The target is the CGGC domain-containing protein from Syntrophotalea acetylenica.

Target sequence: MSTQAAGKKVGIIICARYRDCGGGKCFRALRERCGGFARYGADEPVEIVGYASCGGCPGGNVEYVPAEFLKNGCNVVHLATGLVVGYPPCPRIRQFKEFIETHHGLPVVVGTHPIPLKYLTSHERLSFWAQSDMRSLAGELLTEARATMEAYD

Starting binder: GFNLEDIDPDNITEDEFIELMRALEEIKTRVTSPDGPLSPDEYRDFRELMRFAQLYLNRVYDEIDEDLLYDFFKFMEELFEKILEQYRDRSF

Computed backbone of the complex, before any changes:
């Protein structure tokens, strides 16, 4: 059953390879309601109730972490933007999404902060990324205004 | 010998990236051997090698040949699959 609560209690999972970016962009993107958080209306309460890494390749924490998020009232998981625009993008992102949705019953959104413009530019010139499932998974992140993406460089 | 402590993560050179890739290839060979799954130390080394490799690529992505990036993405996809095979029975 979908949890259509009045507000969103967000758990964020990042790729451990990109932990040095700090997560500041994810929290700022939520406050600004951009990137993967643009889907939430301005009047909808949204808060981060969990933040964790995948634990390093092959990402075993993804199987475990959502249960802790649920203890904090999590009702949606966001997989961080670095998973679709990394070097390489995470080859397991689809399996992470499917596992969380089916095993933990939590909806999963691909994306947190906007794709930094420099990374969009570099990845879109790569035909193998442009034709891949990764670009498809980036979905709504690709509709972001370029000025907003540049602000996240 | 090759040592990550000798590499400046903000100024990784092309020669150092080549050495990072050689170290990653050694890990790929190791995970396909009959000696069992990666040890905790080997797994930690793998993660640090990956982090340094992607730091280089993040800096030079506009200048690097598309075919080299493709080969790198395919190599890493294969390496992840091999690591998953080692851990499948332990994680699920």
């Amino acid at each position: 059953m979908s949890t259509q609560a009045a507000g969103k209690k967000v758990g964020i999972i990042i790729c451990a390879r990109y932990r040095d970016c700090g997560g500041g962009k994810c929290f700022r993107a939520l406050r600004e309601r951009c990137g993967g958080f643009a889907r939430y209306g301005a009047d909808e309460p949204v808060e981060i109730v969990g933040y964790a890494s995948c634990g390093g390749c092959p990402g075993g924490n993804v199987e475990y972490v959502p249960a802790e998020f649920l203890k904090n009232g999590c009702n949606v998981v966001h997989l961080a933007t670095g998973l679709v625009v990394g070097y390489p993008p995470c080859p397991r992102i689809r399996q992470f999404k499917e596992f969380i949705e089916t095993h933990h019953g939590l909806p999963v959104v691909v994306g947190t902060h906007p794709i930094p413009l420099k990374y969009l530019t570099s990845h879109e010139r790569l035909s193998f990324w442009a034709q891949s499932d990764m670009r498809s998974l980036a979905g709504e992140l690709l509709t972001e205004a370029r000025a907003t993406m540049e602000a996240y460089d | 010998g090759f040592n990550l402590e000798d590499i400046d993560p903000d100024n990784i050179t092309e020669d150092e990236f080549i050495e990072l890739m050689r170290a990653l290839e050694e890990i790929k060979t190791r995970v396909t051997s009959p000696d069992g799954p990666l040890s905790p130390d080997e797994y930690r080394d793998f993660r640090e090698l990956m982090r340094f490799a992607q730091l280089y690529l993040n800096r030079v992505y506009d200048e690097i040949d598309e075919d080299l990036l493709y080969d790198f993405f395919k190599f890493m996809e294969e390496l992840f699959e091999k690591i998953l095979e080692q851990y499948r029975d332990r994680s699920f």

All structures and binding outcomes here are computer predictions, judged from a modelled interface rather than measured.

Q: In the binder's third helix, F72 and M76 both rest on the target's P88. What do the substitutions F72V and M76L do?

A: Predicted binding is essentially unchanged, so the starting design remains the current lead. L76 still meets P88, while the shorter V72 loses touch with the target. The ring at 72 seems dispensable in this setting.

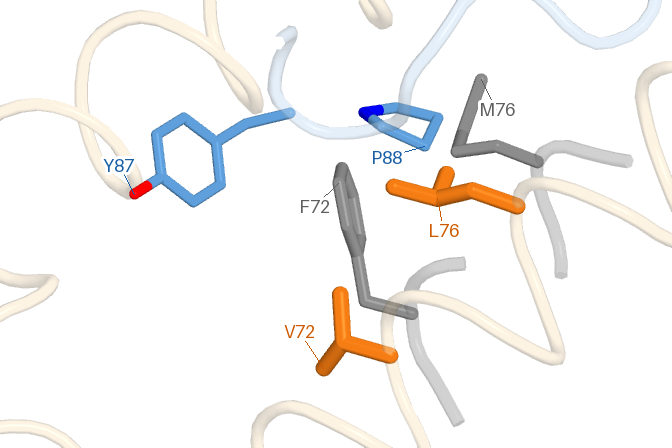
Binder substitutions F72V and M76L beside target Y87 and P88, with old side chains gray, new ones orange and target residues blue. Throughout, dashed lines are the polar contacts of just the one model drawn; the text counts only contacts that most of the models share.

Q: Binder F46, in helix 2, lies against target C57, and binder E66, in helix 3, hydrogen-bonds to target S127. How does a variant with F46T and E66Q fare?

A: It is a poorer predicted binder and is set aside. The model cannot place it reliably on the target, so there are no trustworthy contacts to explain the loss or assign it to either substitution.

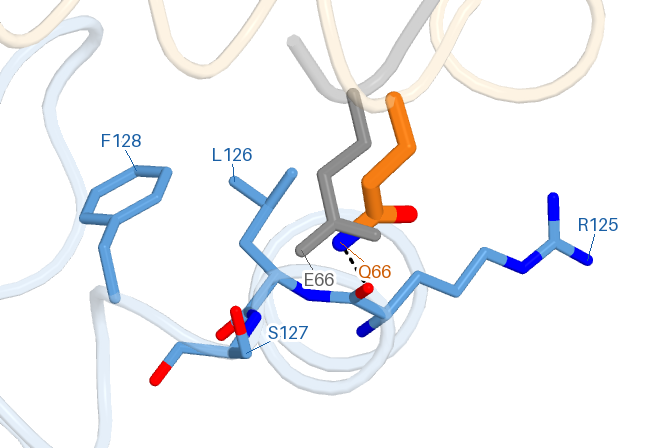
Binder E66Q with target R125, L126, S127 and F128.

Q: Binder F46 touches target C57, and one turn along, M50 only grazes target R17 and P88. What follows from F46M with M50E?

A: The variant is about level by the score and is not kept. E50 forms a salt bridge with R17, but M46 has no lasting contact. The new charge pair may offset the lost packing.

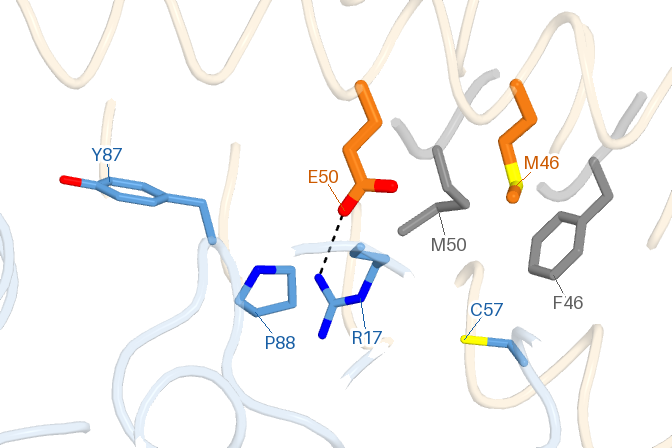
Binder F46M and M50E with target R17, C57, Y87 and P88.

Q: Binder N58, in helix 2, leans on target Y87, while E66 bonds to target S127. What is the effect of N58I plus E66N?

A: Predicted binding hardly moves, and the lead stays. I58 reaches target Y87, K118 and Y119, and N66 hydrogen-bonds to target R125 instead of S127. These broader contacts bring no net benefit.

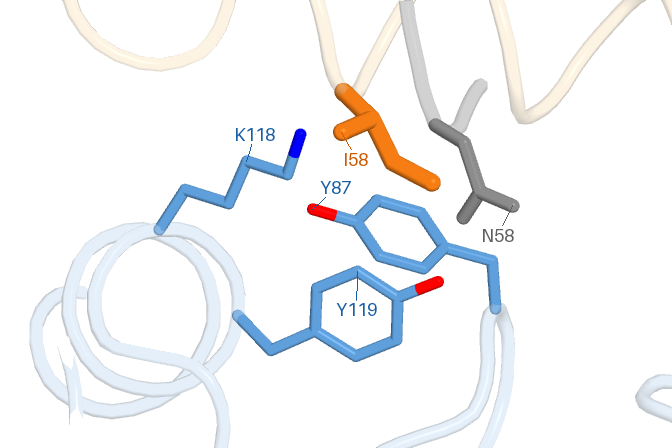
Binder N58I with target Y87, K118 and Y119.

Q: What if E66P alone replaces the binder glutamate that bonds to target S127?

A: The complex is predicted to be about as stable, and the lead is retained. P66 sits against target R125. The S127 bonds appear expendable, and proline is probably tolerated because this position lies near the start of its helix.

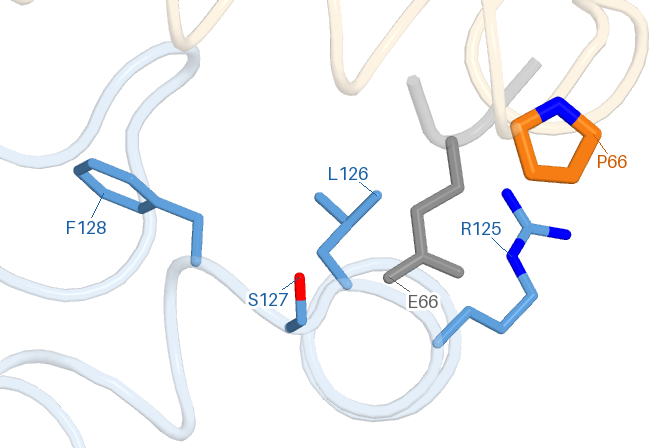
Binder E66P with target R125, L126, S127 and F128.

Q: Binder L55, in helix 2, has no consistent contact with the target. What does L55R do?

A: It is predicted to stabilize the complex, and this variant becomes the current lead. R55 forms a salt bridge with target D20, and binder E48 now pairs with target R19. Arginine's length and positive charge likely let an idle position engage this charged loop.

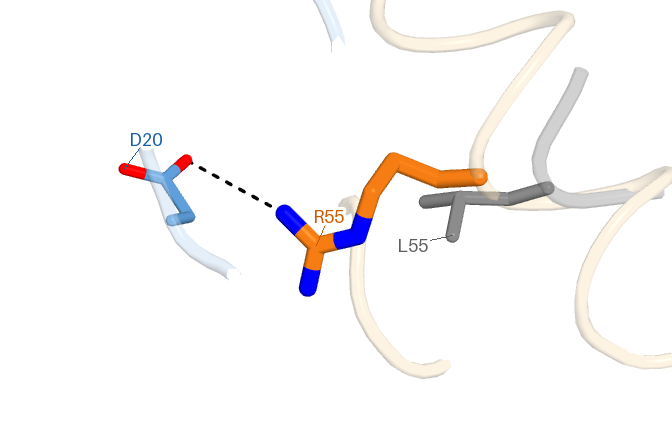
Binder L55R with target D20.

Q: In the current lead, E66 touches target L126, and R90, at the end of helix 3, brushes target G60 and E63. How do E66Y and R90L compare?

A: The variant is inferior by the score and is dropped. Y66 lies on target R125 and L126, and L90 on target P58, but binder Y61 loses target Y87 and Y119. That disturbance may outweigh the added packing, though either substitution could be responsible.

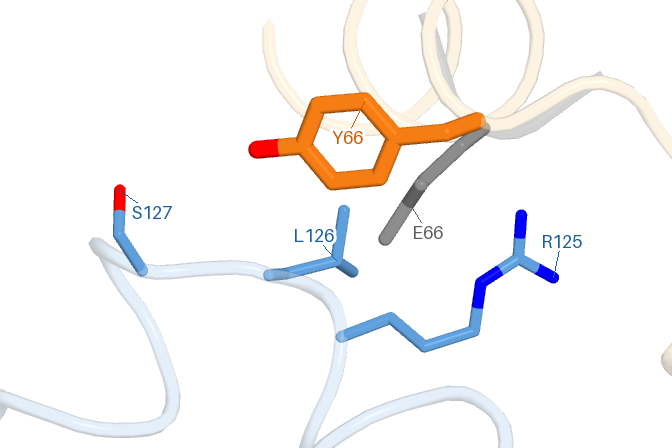
Binder E66Y with target R125, L126 and S127.

Q: Binder F72 now contacts target Y87 and P88, whereas S91, in the binder's tail, has no steady partner. What comes of F72M with S91T?

A: Predicted binding is reduced, so neither is kept. M72 leaves the interface, and T91 merely skims the target around P58 and E63. Binder L69 and F73 also lose target Y87 and P88, respectively. Looser packing there may be the cause, but the earlier variant with F72V lost the same ring without penalty.

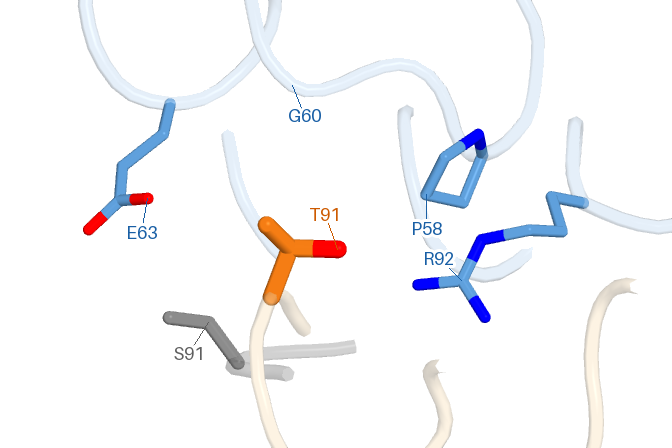
Binder S91T with target P58, G60, E63 and R92, the old binder overlaid on the new pose.

Q: Binder R51, in helix 2, touches target R17 and R19, close to the latter's positive charge, and forms a salt bridge with target D20. Binder L84, in helix 3, meets target P58 and R92. What do R51Y and L84V do?

A: Together they give a better predicted binder, which takes over as the current lead. Y51 packs along R17, R19 and D20 and hydrogen-bonds to D20, while V84 keeps only R92. Tyrosine plausibly relieves repulsion while preserving a polar link, although its share cannot be separated from valine's.

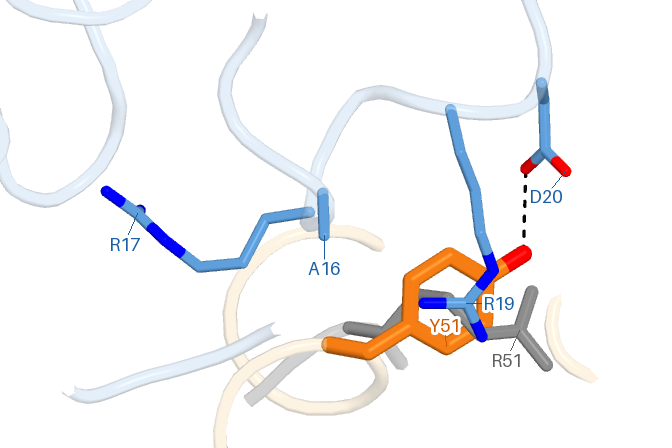
Binder R51Y with target A16, R17, R19 and D20.

Q: Binder R47, in helix 2, lies over target G56 and C57, and E66 now just grazes target R125 and L126. What happens with R47W and E66Y?

A: The pair is predicted to destabilize the complex severely and is discarded. W47 retains arginine's partners, and Y66 packs against R125 and L126, bonding to the R125 backbone. However, binder N58 loses its packing on target Y18, and binder Y61 on target S122. Bulky rings may shift helix 2. Both variants carrying Y66 have lost ground, but neither isolates it.

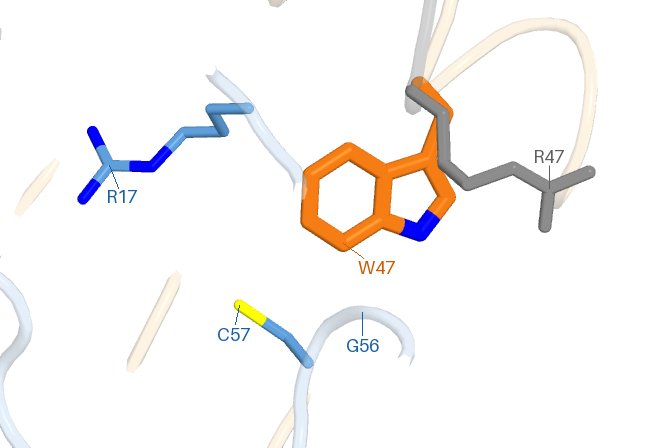
Binder R47W with target R17, G56 and C57, the old binder overlaid on the new pose.

Q: In helix 3, binder F80 covers target C57, P91 and R92, and D89 lightly touches target E63. What is the result of F80S with D89S?

A: Predicted binding is about the same, leaving the lead in place. S80 touches target P58 and R92, and S89 has no stable contact. Small rearrangements elsewhere may compensate for the missing ring.

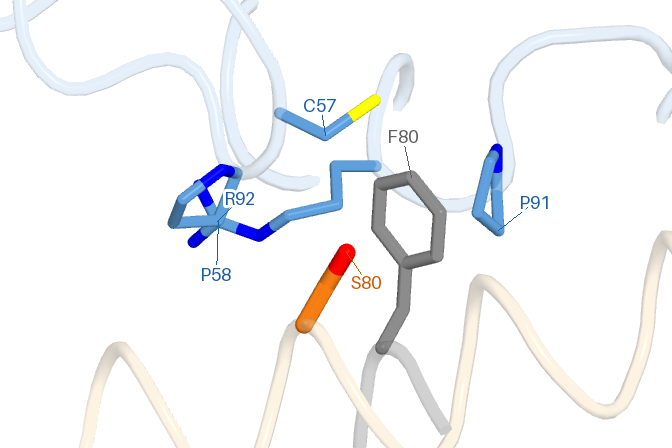
Binder F80S with target C57, P58, P91 and R92.

Q: Binder L57, in helix 2, presses on target Y87. How does L57M fare?

A: It ties roughly with the lead by the score and is not adopted. M57 also meets Y87, suggesting that either hydrophobic side chain can cover this ring.

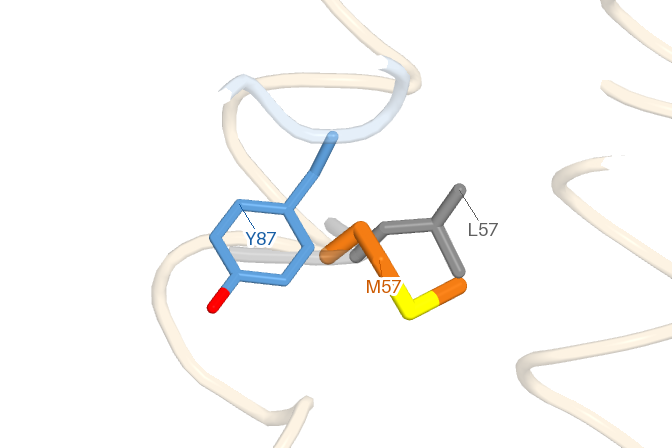
Binder L57M with target Y87.

Q: Binder L69, in helix 3, sits against target L126. What does L69K do?

A: It is predicted to diminish binding sharply, and the lead stands. K69 holds no steady target contact, and binder Q54 and N58 lose hydrogen bonds to target R17 and Y18, respectively. A charged side chain probably suits this hydrophobic spot poorly, unsettling the wider interface.

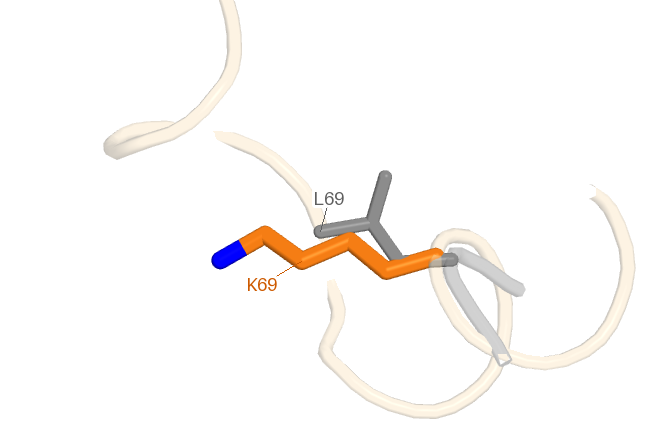
Binder L69K, with the old binder overlaid on the new pose and no target residue near enough to draw.

Q: Binder F73, in helix 3, spans target Y87, P88, P89, L126 and F128. What is the effect of F73M?

A: Predicted binding shows no real change, so phenylalanine stays. M73 settles on target P88, P89 and P91. A flexible hydrophobic chain seems able to find comparable packing along the prolines.

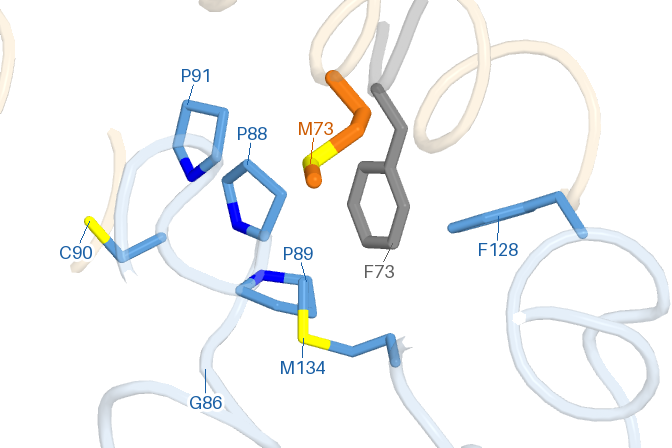
Binder F73M with target G86, P88, P89, C90, P91, F128 and M134.

Q: Binder Y61, at the end of helix 2, contacts target Y87, Y119 and S122, and Y70, in helix 3, rests on target F128. What do Y61H and Y70S do?

A: The variant is superior by the score and becomes the current lead. H61 keeps tyrosine's partners, adds target K118 and hydrogen-bonds to S122. S70 bonds to target S127 and to the backbone of S127 and F128. Smaller polar side chains may fit this edge more closely, though the credit cannot be divided.

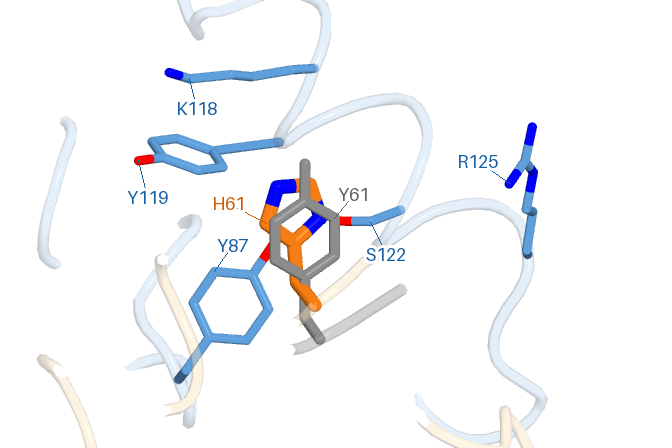
Binder Y61H with target Y87, K118, Y119, S122 and R125.

Q: Binder T29, in helix 1, lies away from the target, while F73 touches target Y87, P88, P89, H123, L126 and F128. What about T29A with F73L?

A: Predicted binding is effectively unchanged, and neither is carried forward. A29 stays off the interface, and L73 retains Y87, P88 and F128. As with methionine, hydrophobic character seems to suffice at 73.

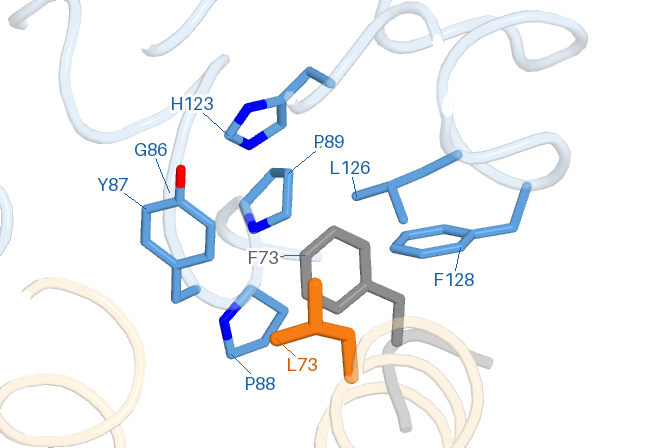
Binder F73L with target G86, Y87, P88, P89, H123, L126 and F128.

The best design overall carries R51Y, L55R, Y61H, Y70S and L84V. It is a far better predicted binder than the start, with a confidently modelled interface.

Final binder: GFNLEDIDPDNITEDEFIELMRALEEIKTRVTSPDGPLSPDEYRDFRELMYFAQRYLNRVHDEIDEDLLSDFFKFMEELFEKIVEQYRDRSF

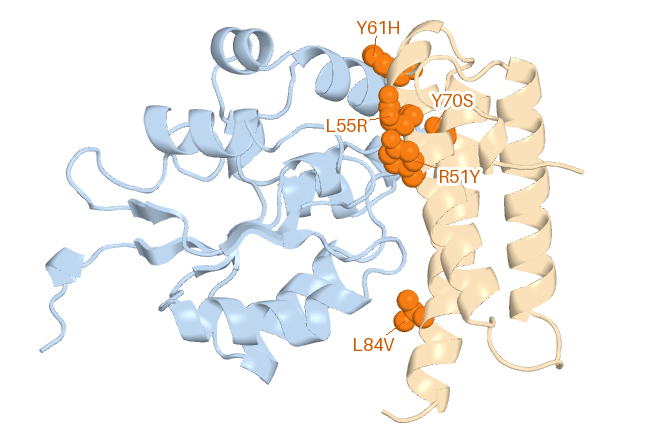
The final complex, target pale blue and binder pale orange, with side chains that differ from the start as orange spheres.

The predictions favor a hydrophobic center, with binder L57, L69 and F73 covering target Y87, P88 and L126. Methionine is tolerated at 57, and methionine or leucine at 73. Binder F46, F80 and I83 extend this packing over target C57 and P58. Around the center, the models prefer matched polar groups. Facing the target's R17 to D20 loop, these are arginine at 55 and, as part of a paired change, tyrosine at 51, supported by E48, Q54 and N58. Facing target S122 and S127, histidine at 61 and serine at 70 are favored together.

The clearest thing to avoid is lysine at 69. Large aromatics at 47 and 66 are also suspect, as are the pairs F46T with E66Q and F72M with S91T, though none of these substitutions was tested alone.